User: The target is the putative catalytic core of a MazG NTP pyrophosphohydrolase from Streptomycetaceae.

Target sequence: MADRTWEQVDRLRKWLDEEAAEASPADVRLLRVLKIGEEFGEAAEALHGALGANPRKGRSHDWPDVQKELADVIVTAMVALATISPDARHVFDERLDALVDRVLPQSGS

Starting binder: SARERLIAEIKDLADSTQRRYKFVKGDNPLYPGLTDDEILAAAEEAVANGDDPGDPDIVDLGILAFMVTYRDLLEALVAILEAQL

Predicted structure:
């Protein structure tokens, strides 16, 4: 499952690289990292709409909308990581393991 | 040039963020009359007061603070890049 996900992300990155063939690698990296902020903005708008802070208006979004936007944030961040790292899966796995070790109780010793 | 296209794309991100900021700000009845600095100050006050992070109005305030900050960062980056042309 995880290997297929990173394979598909790498296919997206390669397609995007073809579209950006004339741009410098540094400019491509900058833009792809910054794009994560735009995708988070879409998720934040969906969150606002799902919470419905204005009781005089109907909700503009629902939780499935939030789920969709979060998936887009994840994919965008994975593409950015794959753009700047030759082994994005390893970088991600190492960070996840470090977080688990820090915040979850160790079983038996 | 490719650099000029990069600058244009970052401007587009800032513009999109500004539109989204206006949408969220206008949709919450508490915030349309506040300036950007007043939004940021209100967010800092909510933290200092320990306001409920589950309150939709506090969530919206955090959302607005993020959008203002991100937009300003993008605009500063554009200015830096333009000065290098």
């Amino acid at each position: 499952m995880a290997d297929r996900t990173w394979e598909q992300v790498d296919r997206l990155r390669k397609w995007l690289d073809e579209e950006a063939a004339e741009a410098s690698p540094a400019d491509v990296r900058l833009l792809r990292v910054l794009k994560i902020g735009e995708e988070f903005g879409e998720a934040a708008e969906a969150l606002h709409g799902a919470l419905g802070a204005n009781p005089r208006k109907g909700r503009s979004h629902d939780w499935p909308d939030v789920q969709k936007e979060l998936a887009d944030v994840i994919v965008t961040a994975m593409v950015a990581l794959a753009t700047i790292s030759p082994d994005a899966r390893h970088v991600f796995d190492e960070r996840l393991d470090a977080l688990v070790d820090r915040v979850l109780p160790q079983s038996g010793s | 040039s490719a650099r000029e296209r990069l600058i244009a794309e970052i401007k587009d991100l800032a513009d999109s963020t500004q539109r989204r900021y206006k949408f969220v700000k206008g949709d919450n009845p508490l915030y349309p009359g506040l300036t950007d600095d007043e939004i940021l100050a209100a967010a800092e006050e909510a933290v200092a007061n320990g306001d409920d992070p589950g309150d939709p109005d506090i969530v919206d305030l955090g959302i607005l603070a993020f959008m203002v900050t991100y937009r300003d960062l993008l605009e500063a980056l554009v200015a830096i890049l333009e000065a290098q042309l």

Advisor: All structures and binding effects here are predictions from modelled interfaces, not measurements.

User: The first mutant changes the binder's methionine 67 to phenylalanine and tyrosine 70 to phenylalanine. Met67 grazes target Gly41 and Ala44, while Tyr70 lies against Gly37 and hydrogen-bonds to the backbone of Leu34 and Glu38. Does this undermine what the starting design does well?

Advisor: No, it is predicted to build on it, and this becomes the parent sequence. Phe67 settles against target Gly41 and Ala44, and Phe70 stays on Gly37 without the hydrogen bonds. Glycines leave a helix surface open, which probably suits flat, nonpolar rings, though either substitution could account for the gain.

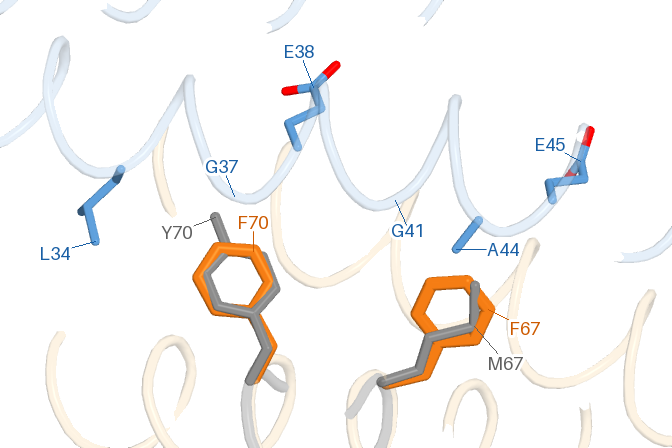
Methionine 67 to phenylalanine and tyrosine 70 to phenylalanine near target Gly37, Gly41 and Ala44, with old side chains gray, new ones orange and target residues blue. Dashes in these pictures mark polar contacts in a single prediction; only those that persist from model to model count as bonds in the text.

User: Asp57 only brushes target Ala53, and Phe67 covers Gly41 and Ala44. Do aspartate 57 to arginine and phenylalanine 67 to histidine improve recognition?

Advisor: No, predicted recognition worsens sharply. Arg57 finds no steady partner, His67 hardly reaches the patch, and binder Asp27 loses its bonds to target His48 and Lys57. A smaller, polar ring may cover this surface poorly.

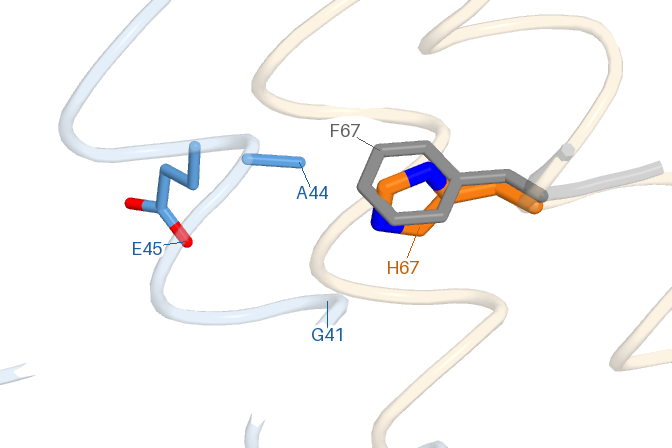
Phenylalanine 67 to histidine, beside target Gly41, Ala44 and Glu45.

User: Leu6 rests on target Asp27, and Ser16 skims Glu38. Is binding diminished with leucine 6 to tyrosine and serine 16 to lysine?

Advisor: Yes, in the model it is. Tyr6 adds target Leu31, and Lys16 lies against Glu38 without a salt bridge, while binder Ala2 shifts from target Ala23 to Glu22. These contacts do not explain the decline.

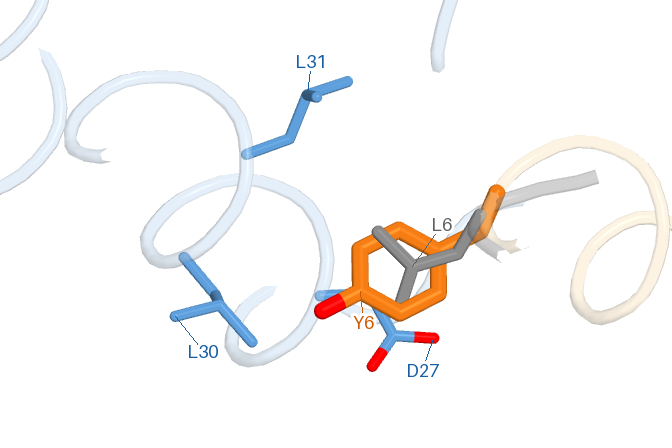
Leucine 6 to tyrosine, near target Asp27, Leu30 and Leu31.

User: With Ser16 at the edge of target Glu38 and Phe70 on Gly37, do serine 16 to tryptophan and phenylalanine 70 to tyrosine undermine the parent sequence?

Advisor: Yes, severely, by prediction. Tyr70 regains a hydrogen bond to the backbone of target Leu34. Trp16 spreads over target Glu38, Gly41 and Glu42, while binder Arg20 loses Gly41 and its salt bridge with Glu42. The bulky ring plausibly crowds the arginine out.

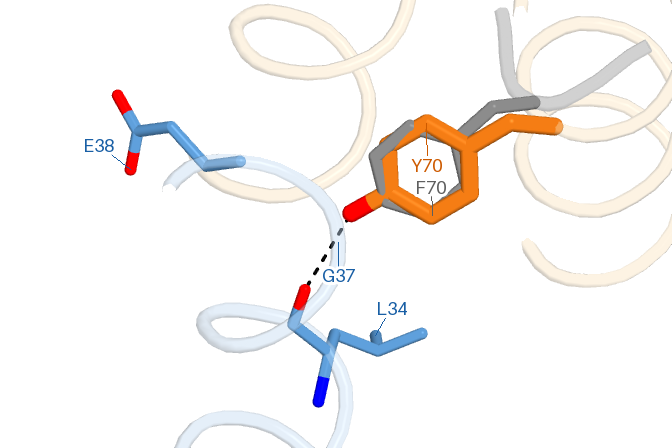
Phenylalanine 70 to tyrosine, beside target Leu34, Gly37 and Glu38.

User: Leu13 touches target Leu34 and Glu38, and Val68 has no steady contact. Do leucine 13 to isoleucine and valine 68 to isoleucine improve recognition?

Advisor: Yes, computed recognition improves, and both enter the parent sequence. Ile13 keeps those partners and adds target Lys35, so its branching may fit this stretch of helix better. Ile68 remains off the interface, though it could help indirectly.

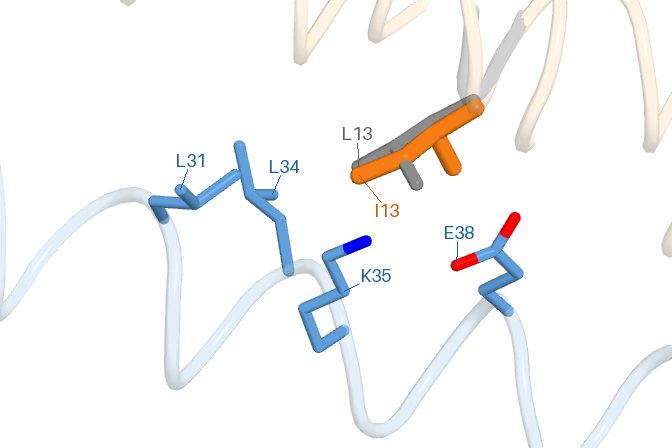
Leucine 13 to isoleucine, among target Leu31, Leu34, Lys35 and Glu38.

User: Pro29, in a binder loop, meets target Asn54, while Gly62 and Ile80 have no steady partners. Is binding diminished with proline 29 to serine, glycine 62 to aspartate and isoleucine 80 to glutamate?

Advisor: No, it is predicted to be enhanced, so all three are carried forward. Ser29 still meets target Asn54, Asp62 and Glu80 stay clear of the target, and binder Asp27 loses its salt bridge with target Lys57. The contacts offer no explanation; the benefit may lie within the binder's own fold.

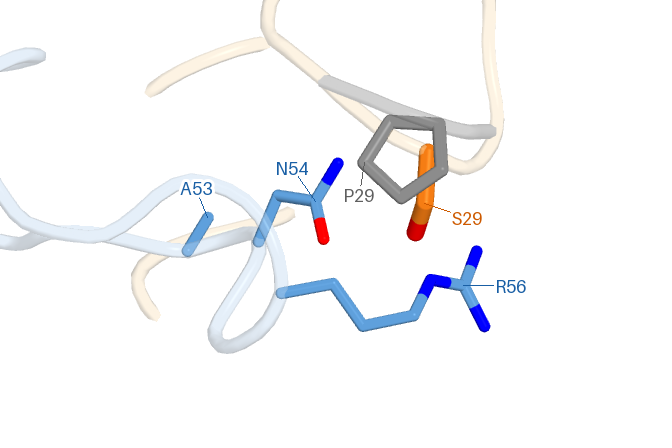
Proline 29 to serine, near target Ala53, Asn54 and Arg56.

User: Val24 sits against target Glu45 and His48, and Phe67 against Gly41. Do valine 24 to glutamate and phenylalanine 67 to leucine undermine the parent sequence?

Advisor: Yes, heavily: the prediction no longer places the binder reliably, so new contacts cannot be read. Glu24 would bring a negative charge beside target Glu45, and leucine lacks the ring's flat face. Either could be responsible.

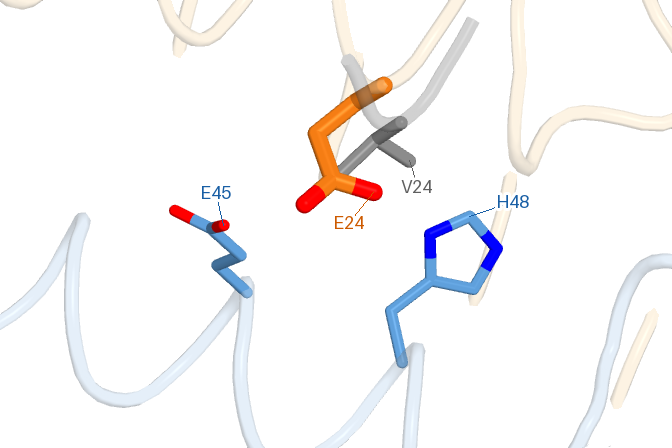
Valine 24 to glutamate, beside target Glu45 and His48.

User: Ile10 and Ile13 both contact target Leu34, with Ile13 also reaching Lys35 and Glu38. Do isoleucine 10 to lysine and isoleucine 13 to lysine improve recognition?

Advisor: No, predicted recognition is far worse, with no dependable binding arrangement. Although target Glu38 is nearby, the lysines would put charge against nonpolar Leu34 and near positive Lys35, probably spoiling a hydrophobic contact.

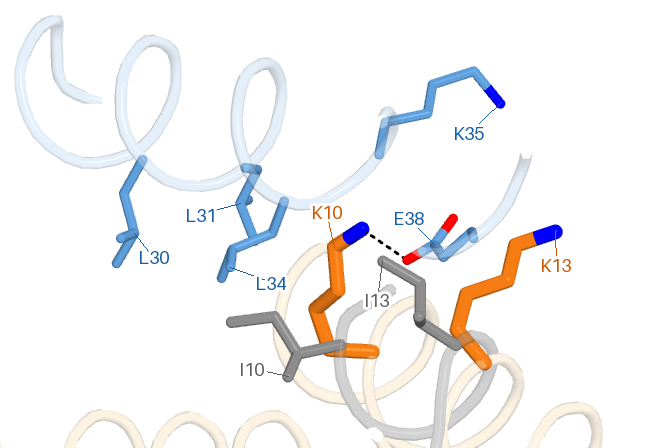
Isoleucine 10 to lysine and isoleucine 13 to lysine, near target Leu31, Leu34, Lys35 and Glu38.

User: Arg3 pairs with target Asp27. Arg20 lies along target Gly41, Glu42 and Glu45, pairing with Glu42, and Asp60 hydrogen-bonds to target His48. Is binding diminished with arginine 3 to glutamate, arginine 20 to valine and aspartate 60 to asparagine?

Advisor: Yes, greatly, according to the model, which cannot settle on a complex. Both salt bridges become impossible, and Glu3 would likely repel target Asp27. Asparagine can still hydrogen-bond, but its own effect is hidden among the three.

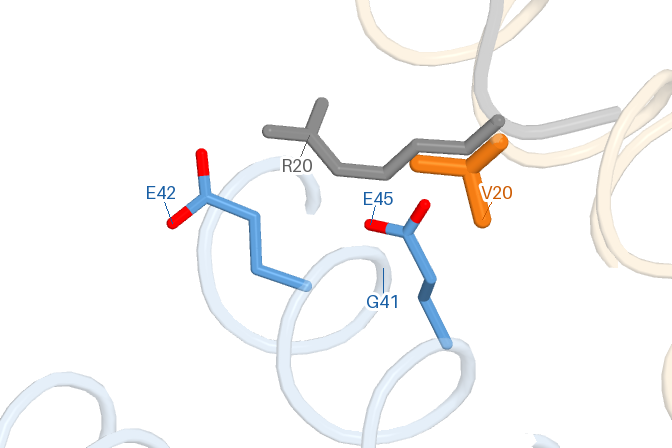
Arginine 20 to valine, facing target Gly41, Glu42 and Glu45.

User: Phe67 covers target Gly41, and Leu74 touches Leu34. Do phenylalanine 67 to tyrosine and leucine 74 to phenylalanine undermine the parent sequence?

Advisor: Yes, the predicted loss is large, and the binder's placement becomes uncertain. Both substitutions add bulk where the helices meet, so there may be no room for the hydroxyl, the new ring, or both.

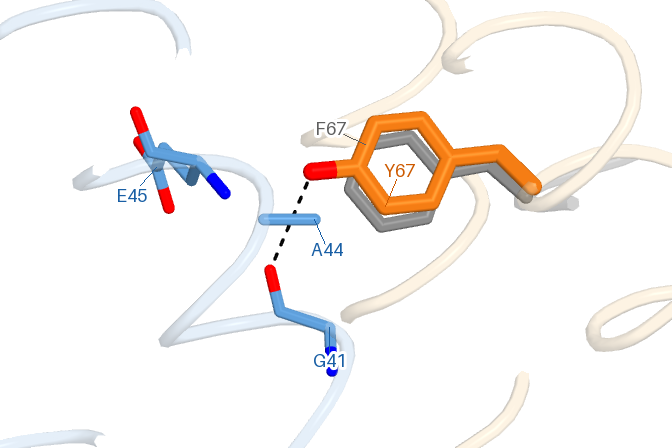
Phenylalanine 67 to tyrosine, near target Gly41, Ala44 and Glu45.

User: In the parent sequence, Ser16 now hydrogen-bonds to target Glu38, and Leu77 contacts Leu30. Do serine 16 to glycine and leucine 77 to methionine improve recognition?

Advisor: No, modelled recognition worsens. Met77 reaches both target Leu30 and Leu34, but Gly16 makes no steady contact. Losing the hydrogen bond, along with glycine's tendency to loosen a helix, may outweigh the added reach.

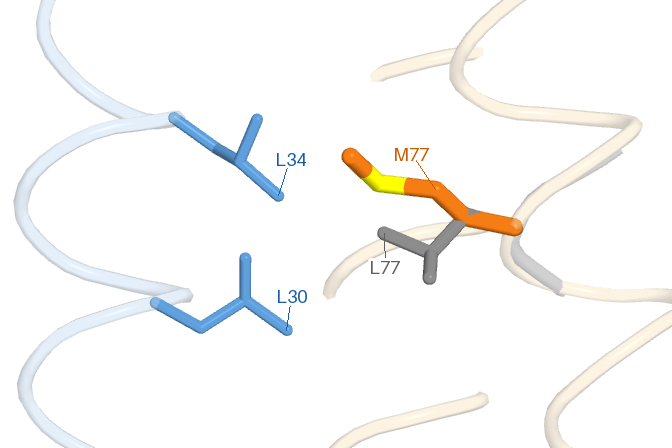
Leucine 77 to methionine, beside target Leu30 and Leu34.

User: Val59 nestles against target Leu47 and Leu51, and Phe67 against Gly41. Is binding diminished with valine 59 to leucine and phenylalanine 67 to isoleucine?

Advisor: Yes, predicted binding falls steeply. Leu59 keeps both leucine partners, but Ile67 loses steady contact, and binder Asp27 lets go of target His48. Isoleucine probably cannot fill the ring's place, although the longer Leu59 might also shift the fit.

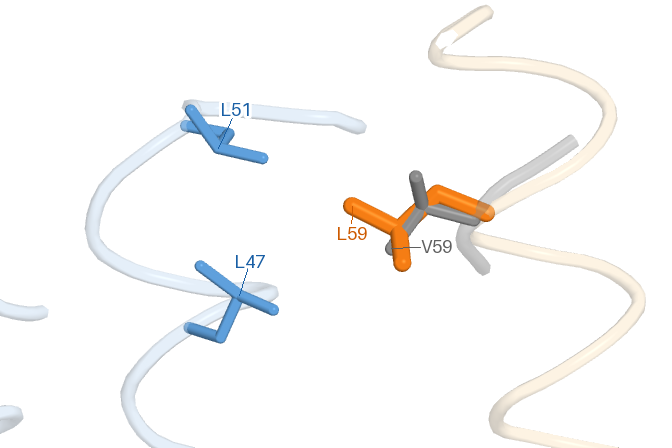
Valine 59 to leucine, next to target Leu47 and Leu51.

User: Arg20 pairs with target Glu42, Asp60 bonds to His48, and Phe66 meets Phe40. Do arginine 20 to tyrosine, aspartate 60 to methionine and phenylalanine 66 to tyrosine undermine the parent sequence?

Advisor: Yes, drastically in the prediction, which yields no trustworthy complex. The mutant gives up a salt bridge and a hydrogen-bonding carboxylate while adding a hydroxyl to a nonpolar contact. Any of these could contribute.

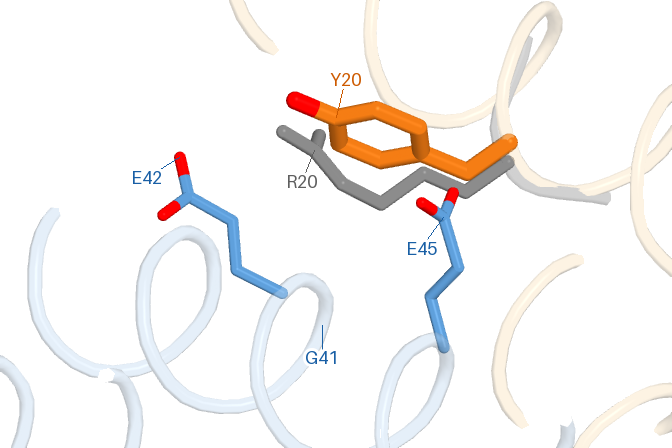
Arginine 20 to tyrosine, laid onto the parent sequence's pose near target Gly41, Glu42 and Glu45.

User: Ala2 touches target Glu22 and Ala23, while Ile58 has no steady contact. Do alanine 2 to serine and isoleucine 58 to valine improve recognition?

Advisor: No, recognition is expected to worsen. Ser2 keeps only target Ala23, and Val58 stays off the interface. The lost contact may matter, or the smaller valine may support the binder's fold less well.

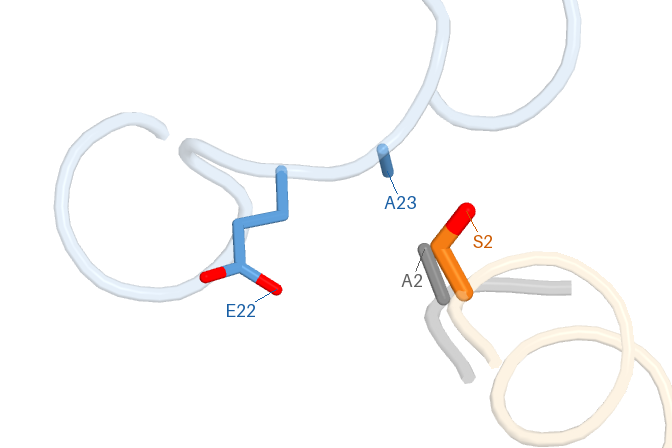
Alanine 2 to serine, beside target Glu22 and Ala23.

User: Arg3 forms a salt bridge with target Asp27, and Phe23 lies against Glu45 and His61. Is binding diminished with arginine 3 to lysine and phenylalanine 23 to lysine?

Advisor: Yes, computed binding is much weaker. Lys23 pairs with target Glu45 but leaves His61, and Lys3 scarcely reaches target Asp27. Binder Arg5 also loses its bridge to target Glu22, and binder Asp27 its hydrogen bond to target His48. Keeping or adding positive charge apparently cannot replace the shapes of the original side chains.

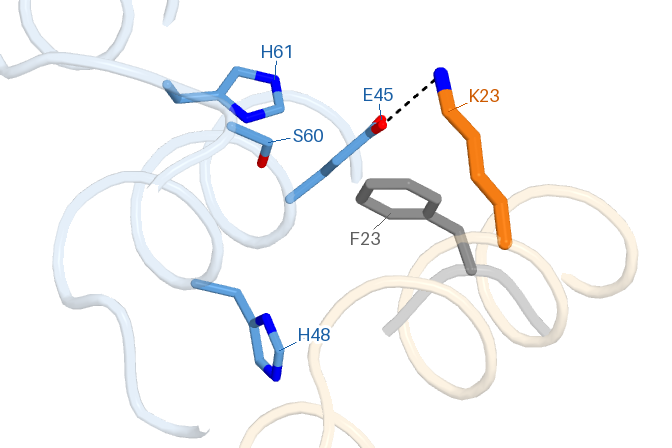
Phenylalanine 23 to lysine, near target Glu45, His48 and His61.

User: Arg3 pairs with target Asp27, Glu9 touches Leu31 and pairs with Lys35, and Val24 contacts Glu45 and His48. Do arginine 3 to asparagine, glutamate 9 to phenylalanine and valine 24 to lysine undermine the parent sequence?

Advisor: Yes, the predicted setback is large, leaving no credible docking. Two salt bridges lose their binder partners. Mutants with either charge at position 24 fare badly, suggesting a preference for a compact nonpolar residue, but both carry other substitutions.

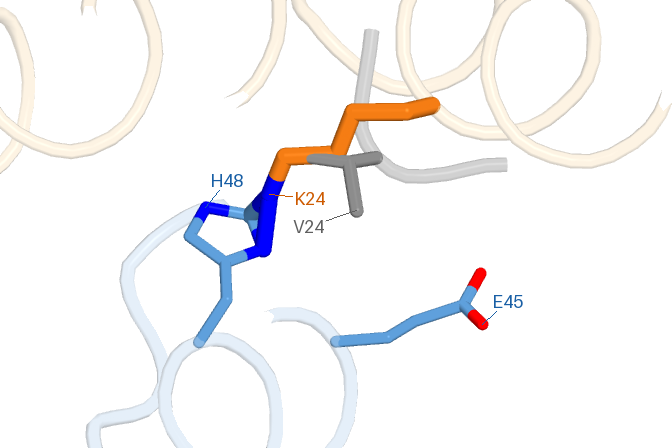
Valine 24 to lysine, facing target Glu45 and His48.

User: Which design comes out best, and what does this target want?

Advisor: The best carries Ile13, Ser29, Asp62, Phe67, Ile68, Phe70 and Glu80. It is predicted to bind far better than the start, with a confidently modelled interface.

Final binder: SARERLIAEIKDIADSTQRRYKFVKGDNSLYPGLTDDEILAAAEEAVANGDDPGDPDIVDLDILAFFITFRDLLEALVAELEAQL

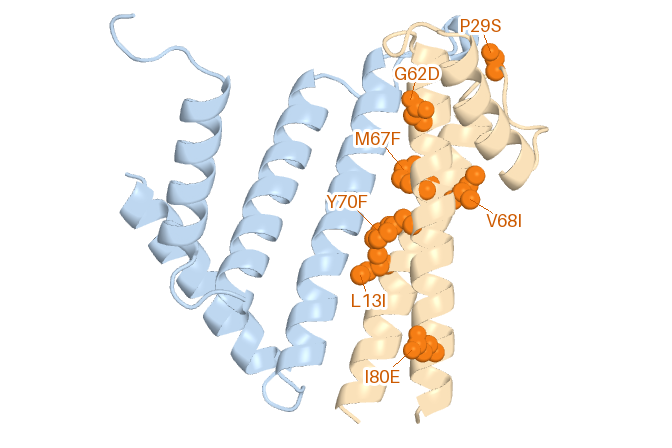
The final complex, with the target pale blue, the binder pale orange and side chains that differ from the start as orange spheres.

The predictions favor a nonpolar strip fitted along the target's helix. On the binder's third helix, that means phenylalanines at 67 and 70 over target Gly41 and Gly37, Phe66 against Phe40, and aliphatic residues at 59, 63, 74 and 77 facing target Leu47, Ala44, Leu34 and Leu30. On the first helix, isoleucines at 10 and 13 cover target Leu34, while Phe23 and Val24 lie against Glu45.

Around that strip, the favored design pairs binder Arg3, Arg5, Glu9 and Arg20 with target Asp27, Glu22, Lys35 and Glu42, respectively. A small Ser16 hydrogen-bonds to target Glu38, and binder Asp27 and Asp60 both hold target His48.

The predictions argue against charge at binder positions 10, 13, 23 and 24, bulk or glycine at 16, removing Arg3 or Arg20, and replacing Phe67 with histidine, leucine, isoleucine or tyrosine. Every mutant combines substitutions, so these preferences remain inferences.